Side-chain changes in a minibinder against an Escherichia coli EIIA domain

The target was the PTS EIIA type-2 domain of multiphosphoryl transfer protein 2 from Escherichia coli. Its site combined hydrophobic side chains from helices and a neighbouring loop with several charged and polar residues.

Target sequence: PLVTAECITLESDWRSKEEVLKGMTDNLLLAGRCRYPRKLEADLWAREAVFSTGLGFSFAIPHSKSEHIEQSTISVARLQAPVRWGDDEAQFIIMLTLNKHAAGDQHMRIFSRLARRIMHEEFRNALVNAASADAIASLLQHE

Starting minibinder, 63 residues: MTERERRLHRLVVAGDEVRFEFVVPEAYAIDTFLDAFRAIFKKKERDGKKSDEFEVIFDPVGQ

Folding the sequences together gives this model.
């Protein structure tokens, strides 16, 4: 499963992009999805350096294919206040860390469906207003 | 890069009156898709459009 409540942080008081990426990769270590969070973090920063991953509507989608992620994971952080994300602001972070050797067509199907749902304002509102990590996990679950 | 990862795919990402078409190896498909999605999504915010139309095609070349 790509989504687990262990990698969903609500009401986070992280105050910068750096704190967000560090904390989210630490959560992947705690969930057993990553052995070397600082190396995974470095891969995320390398991708950010190409083009910042702010999406608009206060969402960001940091992502990397990395040799340091054991199992492909969608992680979420919902922040108490927006933080700068390149030229954007972000308050809802969906981080995609993908196993380097996993089948790309499976990931593509999953992420195209997620993108279709995020296009809808009511879905974005459901994520922003969700009462629990389990509720967010259910909203992101692949069917 | 394995043979499967080199296999070319036709990737179409469209929405909000914008259409991106690519031919990419499977290995680059996710990053290419996310970049195109970001461009469409940011245009939606910039222009204030309410359309939720979004199309993705991802097929091996020759299918």
């Amino acid at each position: 499963p790509l989504v687990t409540a262990e990698c969903i942080t609500l009401e986070s008081d992280w105050r910068s992009k750096e704190e967000v990426l560090k904390g989210m990769t630490d959560n992947l270590l705690l969930a057993g999805r990553c052995r070397y969070p600082r190396k995974l973090e470095a891969d995320l920063w390398a991708r950010e350096a190409v083009f910042s991953t702010g999406l608009g509507f206060s969402f960001a989608i940091p992502h990397s294919k990395s040799e340091h992620i054991e199992q492909s994971t969608i992680s979420v952080a919902r922040l108490q206040a927006p933080v700068r994300w390149g030229d954007d602001e972000a308050q809802f972070i969906i981080m995609l860390t993908l196993n380097k050797h996993a089948a790309g067509d499976q990931h593509m199907r999953i992420f195209s469906r997620l993108a279709r749902r995020i296009m809808h304002e009511e879905f974005r509102n459901a994520l922003v207003n969700a009462a629990s990590a389990d509720a967010i996990a259910s909203l992101l679950q692949h069917e | 890069m394995t043979e499967r990862e080199r296999r070319l795919h036709r990737l179409v990402v469209a929405g909000d009156e914008v259409r991106f078409e690519f031919v990419v190896p499977e290995a680059y498909a996710i990053d290419t898709f996310l970049d195109a999605f970001r461009a469409i999504f940011k245009k939606k915010e910039r222009d204030g459009k309410k359309s939720d139309e979004f199309e993705v095609i991802f097929d091996p070349v020759g299918q």

The binder's first helix lay across target Leu55, Phe57, Met108, Phe111 and Met119, while the following loop and strand reached target His120, Arg116 and Asp105. All structures here were predicted, and every verdict on binding was computed from them rather than measured.

Each mutant was made from, and compared with, the incumbent, meaning the best design up to that point. Changes always refer to binder residues.

1. Glu26Arg/Asp52Tyr underperformed the starting design by a wide margin in silico. Binder Glu26 had hydrogen-bonded to the backbone of target Gly104 and Asp105, and binder Asp52 to target His120. The mutant could not be placed reliably, so its contacts were unknown, and neither change could be blamed alone.

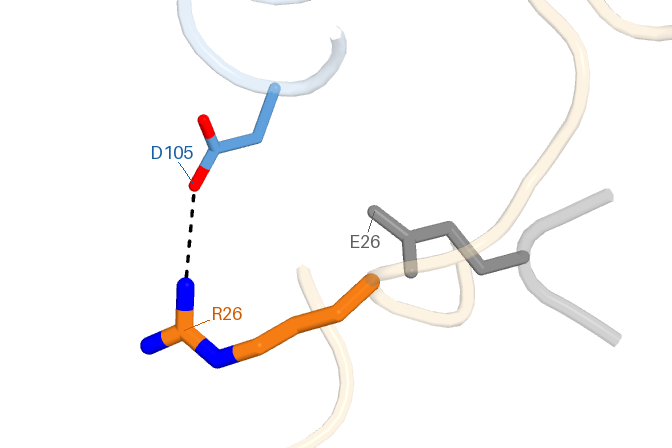
Glu26Arg near target Asp105, with the old binder laid onto the new pose, the old side chain gray, the new one orange and the target blue. The close-ups each come from a single predicted structure, whose polar contacts are dashed; the description keeps to bonds found in a majority of the models.

2. Arg4Gly/Glu45Val was predicted to be tolerated, without displacing the incumbent. Arg4, in a binder loop, had only grazed target residues 101 to 105. On the helix, valine kept Glu45's packing against target Phe57 but gave up its hydrogen bond to that residue's backbone, suggesting the bond was dispensable here.

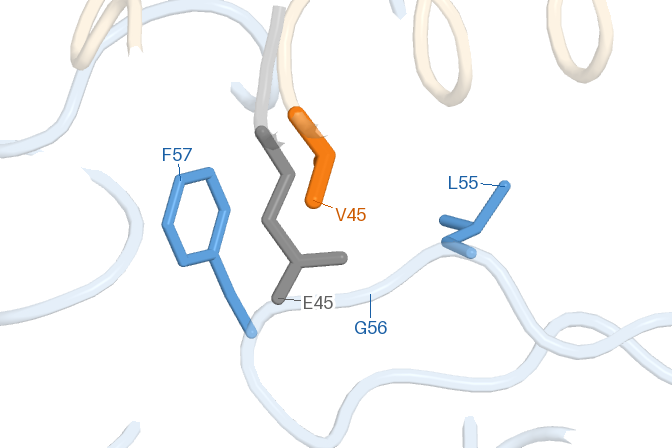
Glu45Val beside target Leu55, Gly56 and Phe57.

3. Glu45Thr was predicted to be severely damaging. No dependable complex emerged to show what replaced the glutamate's contacts with target Gly56 and Phe57. Threonine is a poor helix former, but so is the similarly shaped valine, which had been tolerated, so the size of the loss went unexplained.

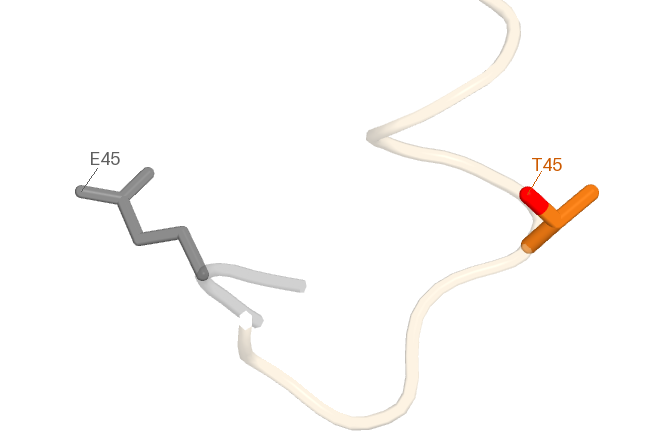
Glu45Thr, with the old binder laid onto the new pose.

4. For Lys42Ala/Phe54Asp, predicted affinity was far lower. Alanine removed the helix lysine's salt bridge to target Asp88. In the loop, aspartate formed a salt bridge with target Arg116 but lost the phenylalanine's packing on target Ala115. Placing a charge against target Met119 may have been costly, although either change could have caused the drop.

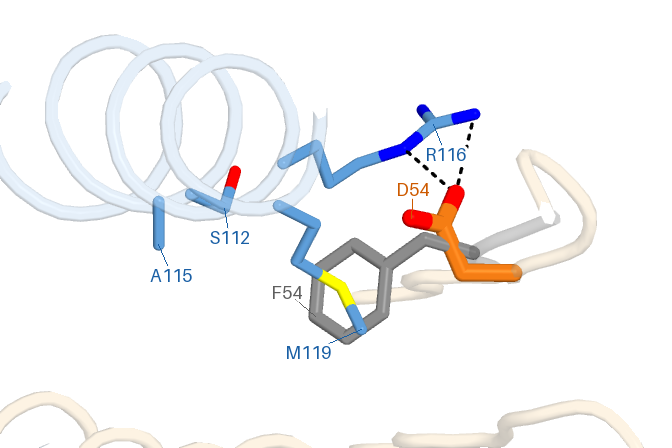
Phe54Asp among target Ser112, Ala115, Arg116 and Met119.

5. Phe41Ile/Phe54Leu outperformed the starting design in silico and became the incumbent. On the helix, Ile41 retained target Leu55, Phe57, Ile118 and Met119, losing only Arg124. Binder Leu54 kept target Ala115, Arg116 and Met119, and its backbone gained a hydrogen bond to that arginine. Smaller aliphatic groups may have fitted these hydrophobic patches better, but their separate contributions were unknown.

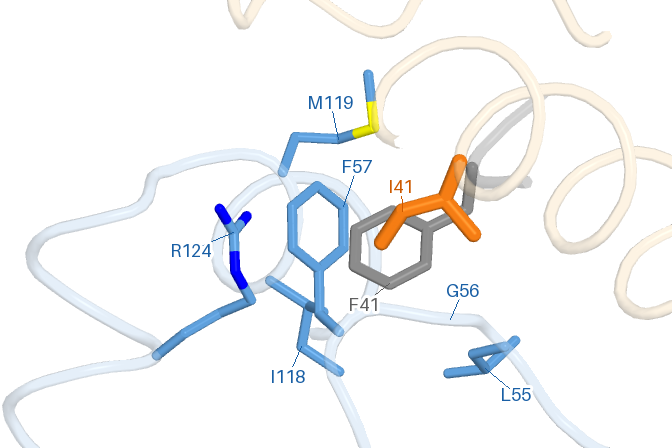
Phe41Ile with target Leu55, Phe57, Ile118, Met119 and Arg124.

6. Arg4Ile was predicted to be very harmful. The arginine had merely brushed target His101 through Gly104, yet the mutant had no trustworthy placement on the target. Since glycine had been tolerated here, loss of the arginine's contacts did not account for the result.

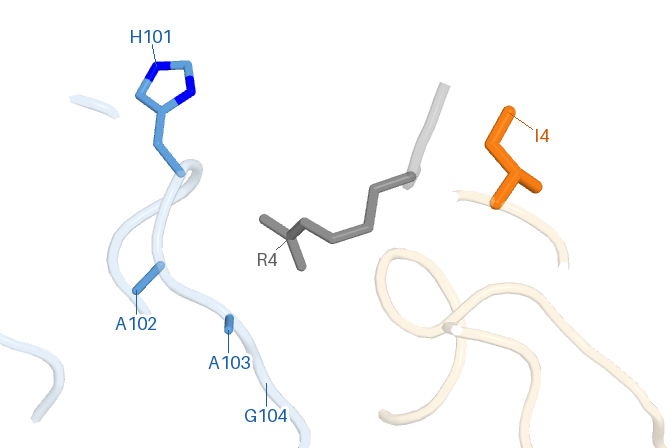
Arg4Ile near target His101, Ala102, Ala103 and Gly104.

7. Leu34Phe was predicted to be slightly advantageous and was carried forward. From the helix, leucine had touched target His63 and Leu96. The ring kept the histidine and now reached target Thr53, Leu55 and Ile61, so its broader nonpolar face probably covered this loop a little better.

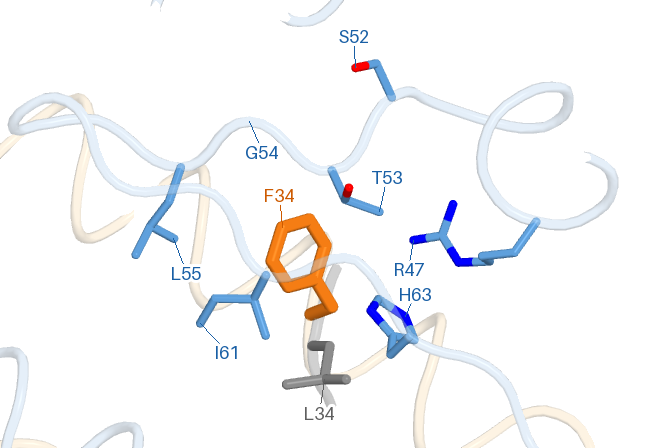
Leu34Phe with target Thr53, Leu55, Ile61 and His63.

8. Lys44Met/Phe58Tyr raised predicted affinity slightly, giving a new incumbent. Helix residue Met44 lay against target Phe57 and Met119 as the lysine had, and strand residue Tyr58 still met target Asp105 and Met108. An uncharged methionine plausibly suited its hydrophobic neighbours, though the gain belonged to the pair.

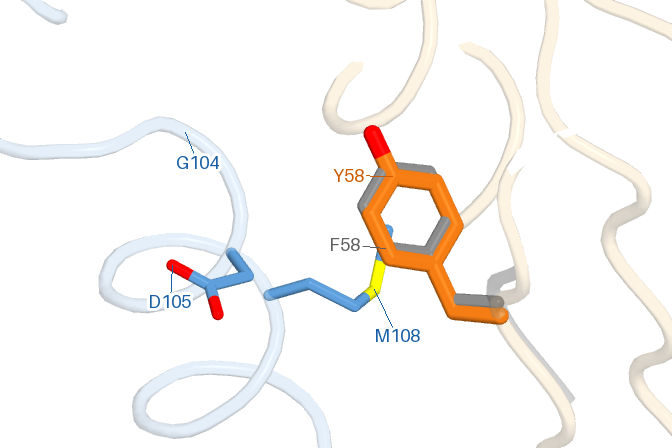
Phe58Tyr beside target Gly104, Asp105 and Met108.

9. Glu53Pro/Asp59Arg was predicted to be harmless, and the incumbent stayed. Binder position 53 only skimmed target Met119 and His120 with either side chain, and strand position 59 made no lasting contact, consistent with both lying outside the interface core.

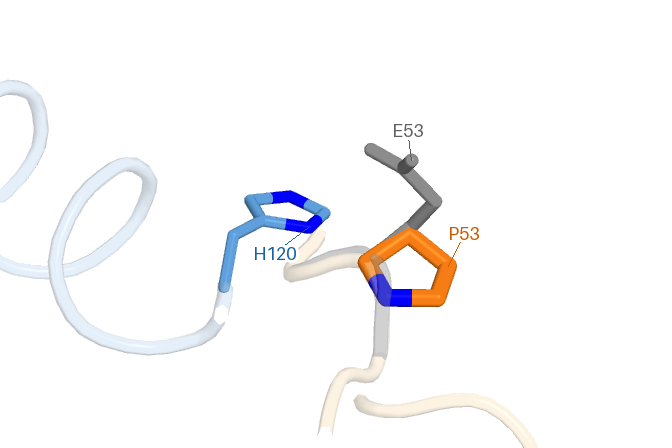
Glu53Pro near target His120.

10. Phe37Tyr/Glu53Gln roughly matched the incumbent in silico and was not kept. On the helix, Tyr37 still packed against target Leu55, Ala115 and Met119, exchanging contact with target Ile118 for a hydrogen bond to the Ala115 backbone. These effects may have cancelled, while binder Gln53 remained peripheral.

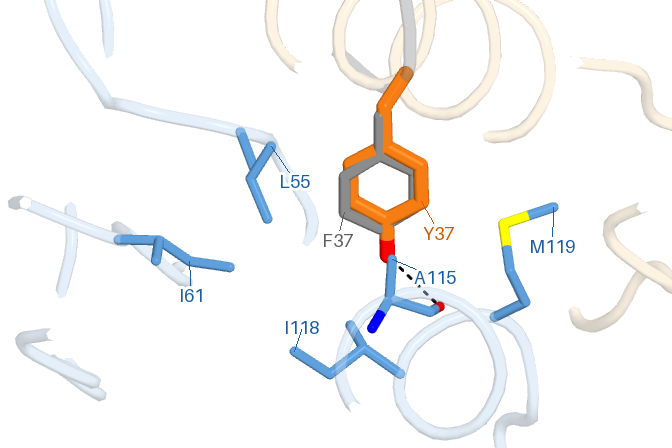
Phe37Tyr among target Leu55, Ile61, Ala115, Ile118 and Met119.

11. Phe34Gln/Asp52Met was predicted to be damaging. Glutamine hydrogen-bonded to target Arg47 but abandoned the ring's packing on target Thr53, Leu55 and Ile61. Methionine preserved the aspartate's contacts with target Met119. Reduced hydrophobic cover was a possible cause, but this pair could not establish it.

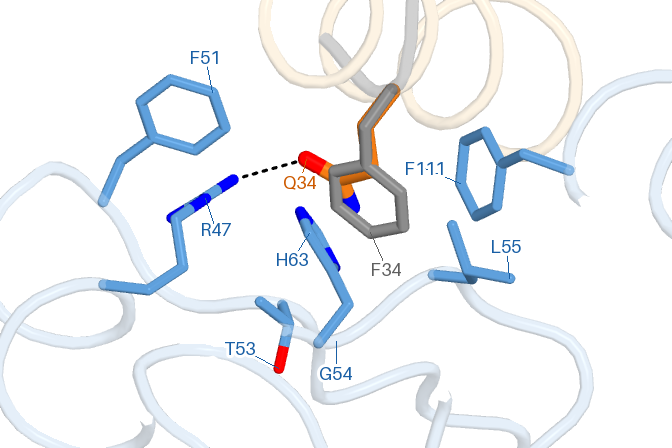
Phe34Gln with target Arg47, Thr53, Leu55, His63 and Phe111.

12. Asp52Met alone also lowered predicted affinity. The backbone-to-backbone hydrogen bond with target Met119 survived, while packing on that residue disappeared. A long nonpolar side chain may have suited this loop position poorly. The previous loss therefore could not be assigned simply to Phe34Gln.

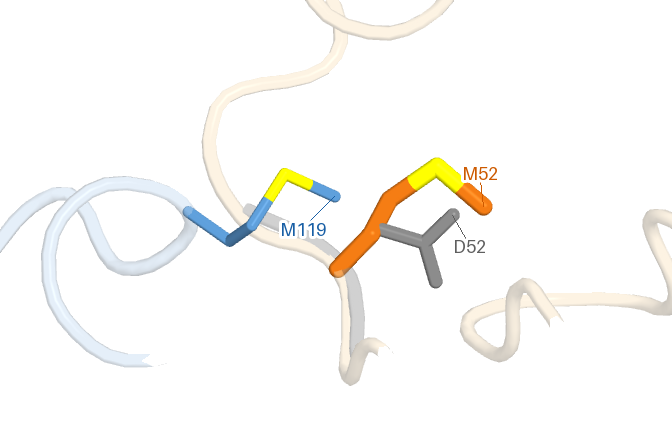
Asp52Met beside target Met119.

13. Glu45Leu/Tyr58Gln underperformed in silico. Leucine still touched target Phe57 but lost the hydrogen bond to its backbone and the contact with target Gly56. Glutamine kept target Met108 and let go of Asp105. Given the earlier tolerance of valine at binder position 45, the missing aromatic ring may have mattered, though neither change was isolated.

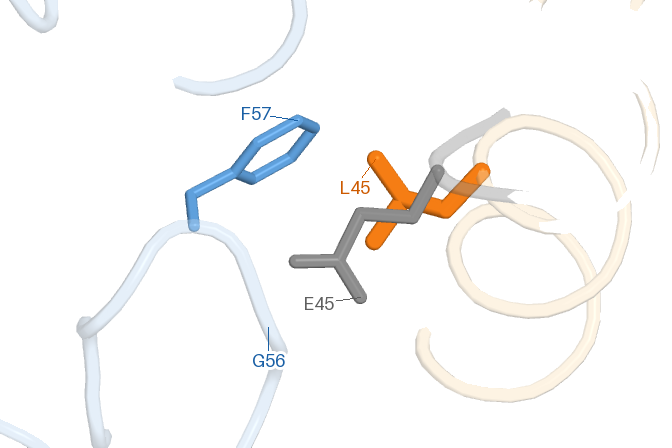
Glu45Leu beside target Gly56 and Phe57.

14. Glu45Asn/Val56Trp was predicted to be harmful. Of the glutamate's contacts, the shorter asparagine retained only packing on target Phe57. On the strand, tryptophan met target Ser112 and Arg116 as valine had, but the backbone hydrogen bond to that arginine vanished. The added bulk brought no new partners, and either change might have been responsible.

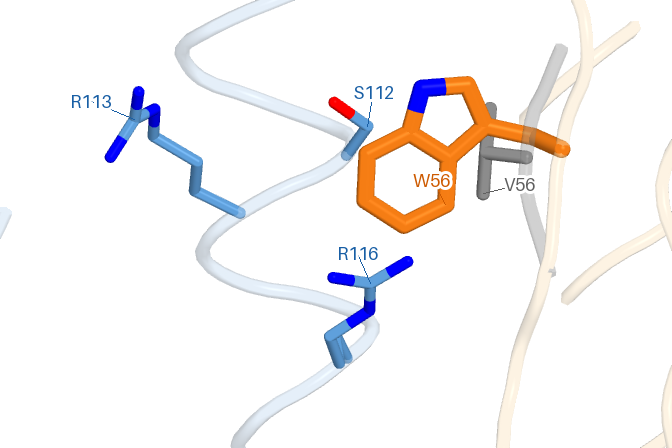
Val56Trp with target Ser112, Arg113 and Arg116.

15. With Phe37Tyr/Asp52Thr, predicted affinity was essentially unchanged, so the incumbent remained. Tyrosine again traded target Ile118 for a hydrogen bond to the target Ala115 backbone. Threonine preserved both the packing and the backbone bond with target Met119, suggesting that binder position 52 did not require a negative charge.

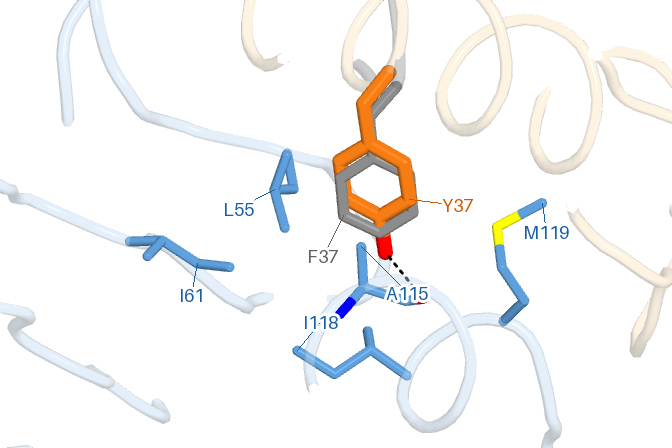
Phe37Tyr with target Leu55, Ile61, Ala115, Ile118 and Met119.

16. Ser51Gly/Asp52Glu was predicted to be tolerated but was not adopted. Glycine lost the serine's hydrogen bond to the backbone of target Glu121. Glutamate still rested on target Met119, while its backbone hydrogen bond moved to target His120. The binder loop apparently accommodated more than one polar arrangement.

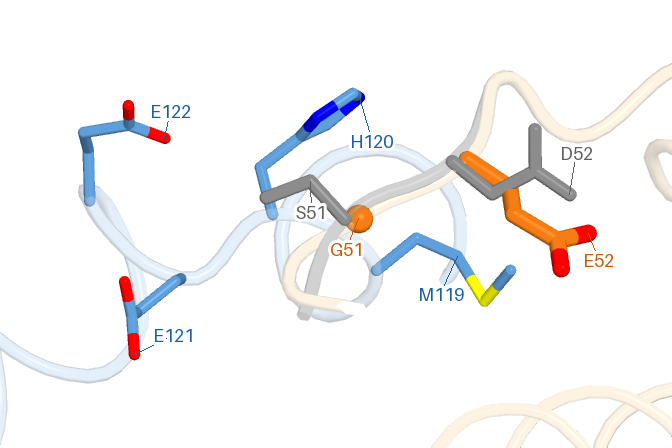
Ser51Gly/Asp52Glu near target Met119, His120, Glu121 and Glu122.

17. Phe33Leu ran about level with the incumbent in silico and did not replace it. The smaller helix residue kept target Met108 and Phe111 but no longer reached target Ser112 and Ala115, suggesting that the two large hydrophobic partners were sufficient here.

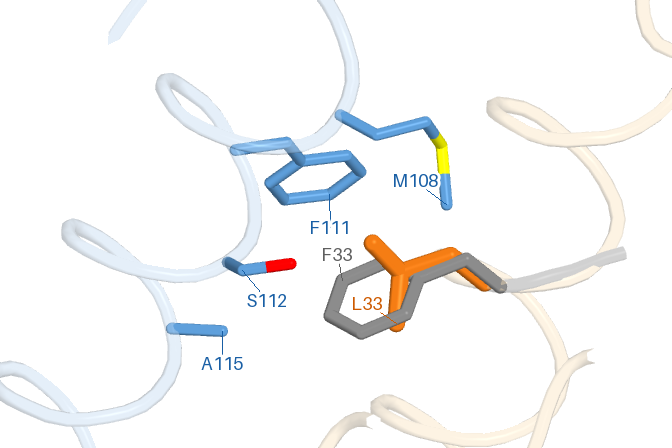
Phe33Leu among target Met108, Phe111, Ser112 and Ala115.

The best design overall was mutant 8, which carried Leu34Phe/Phe41Ile/Lys44Met/Phe54Leu/Phe58Tyr. It far outperformed the starting design in silico, and its interface was predicted with confidence.

Final sequence: MTERERRLHRLVVAGDEVRFEFVVPEAYAIDTFFDAFRAIIKKMERDGKKSDELEVIYDPVGQ

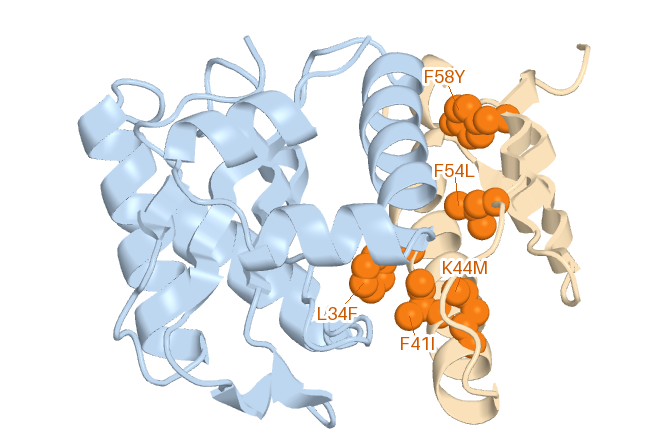
The whole final complex, with the target pale blue, the binder pale orange and the side chains that differ from the start as orange spheres.

Against this target, the predictions favored a hydrophobic helix face. Binder Ile30 and either phenylalanine or leucine at 33 covered target Met108 and Phe111. Phenylalanine at binder position 34, phenylalanine or tyrosine at 37, isoleucine at 41 and methionine at 44 together covered target Leu55, Phe57 and Met119. Alongside the helix, binder Leu54, Val56 and Tyr58 extended the packing from target Arg116 to Met108. The preferences at binder positions 41 and 54, and at 44 and 58, rested on paired changes.

Around that core, the favored design kept binder Glu26 and Glu45 bonded to the target backbone, and binder Lys42 paired with target Asp88. Binder position 52 accepted aspartate, threonine or glutamate. The predictions argued directly against Arg4Ile, Glu45Thr and Asp52Met. Less certainly, because the changes came in pairs, they disfavored reversing the charge at binder position 26, removing it at 42, placing polar side chains at 34, 54 or 58 in place of the rings, and adding a bulky aromatic at 52 or 56.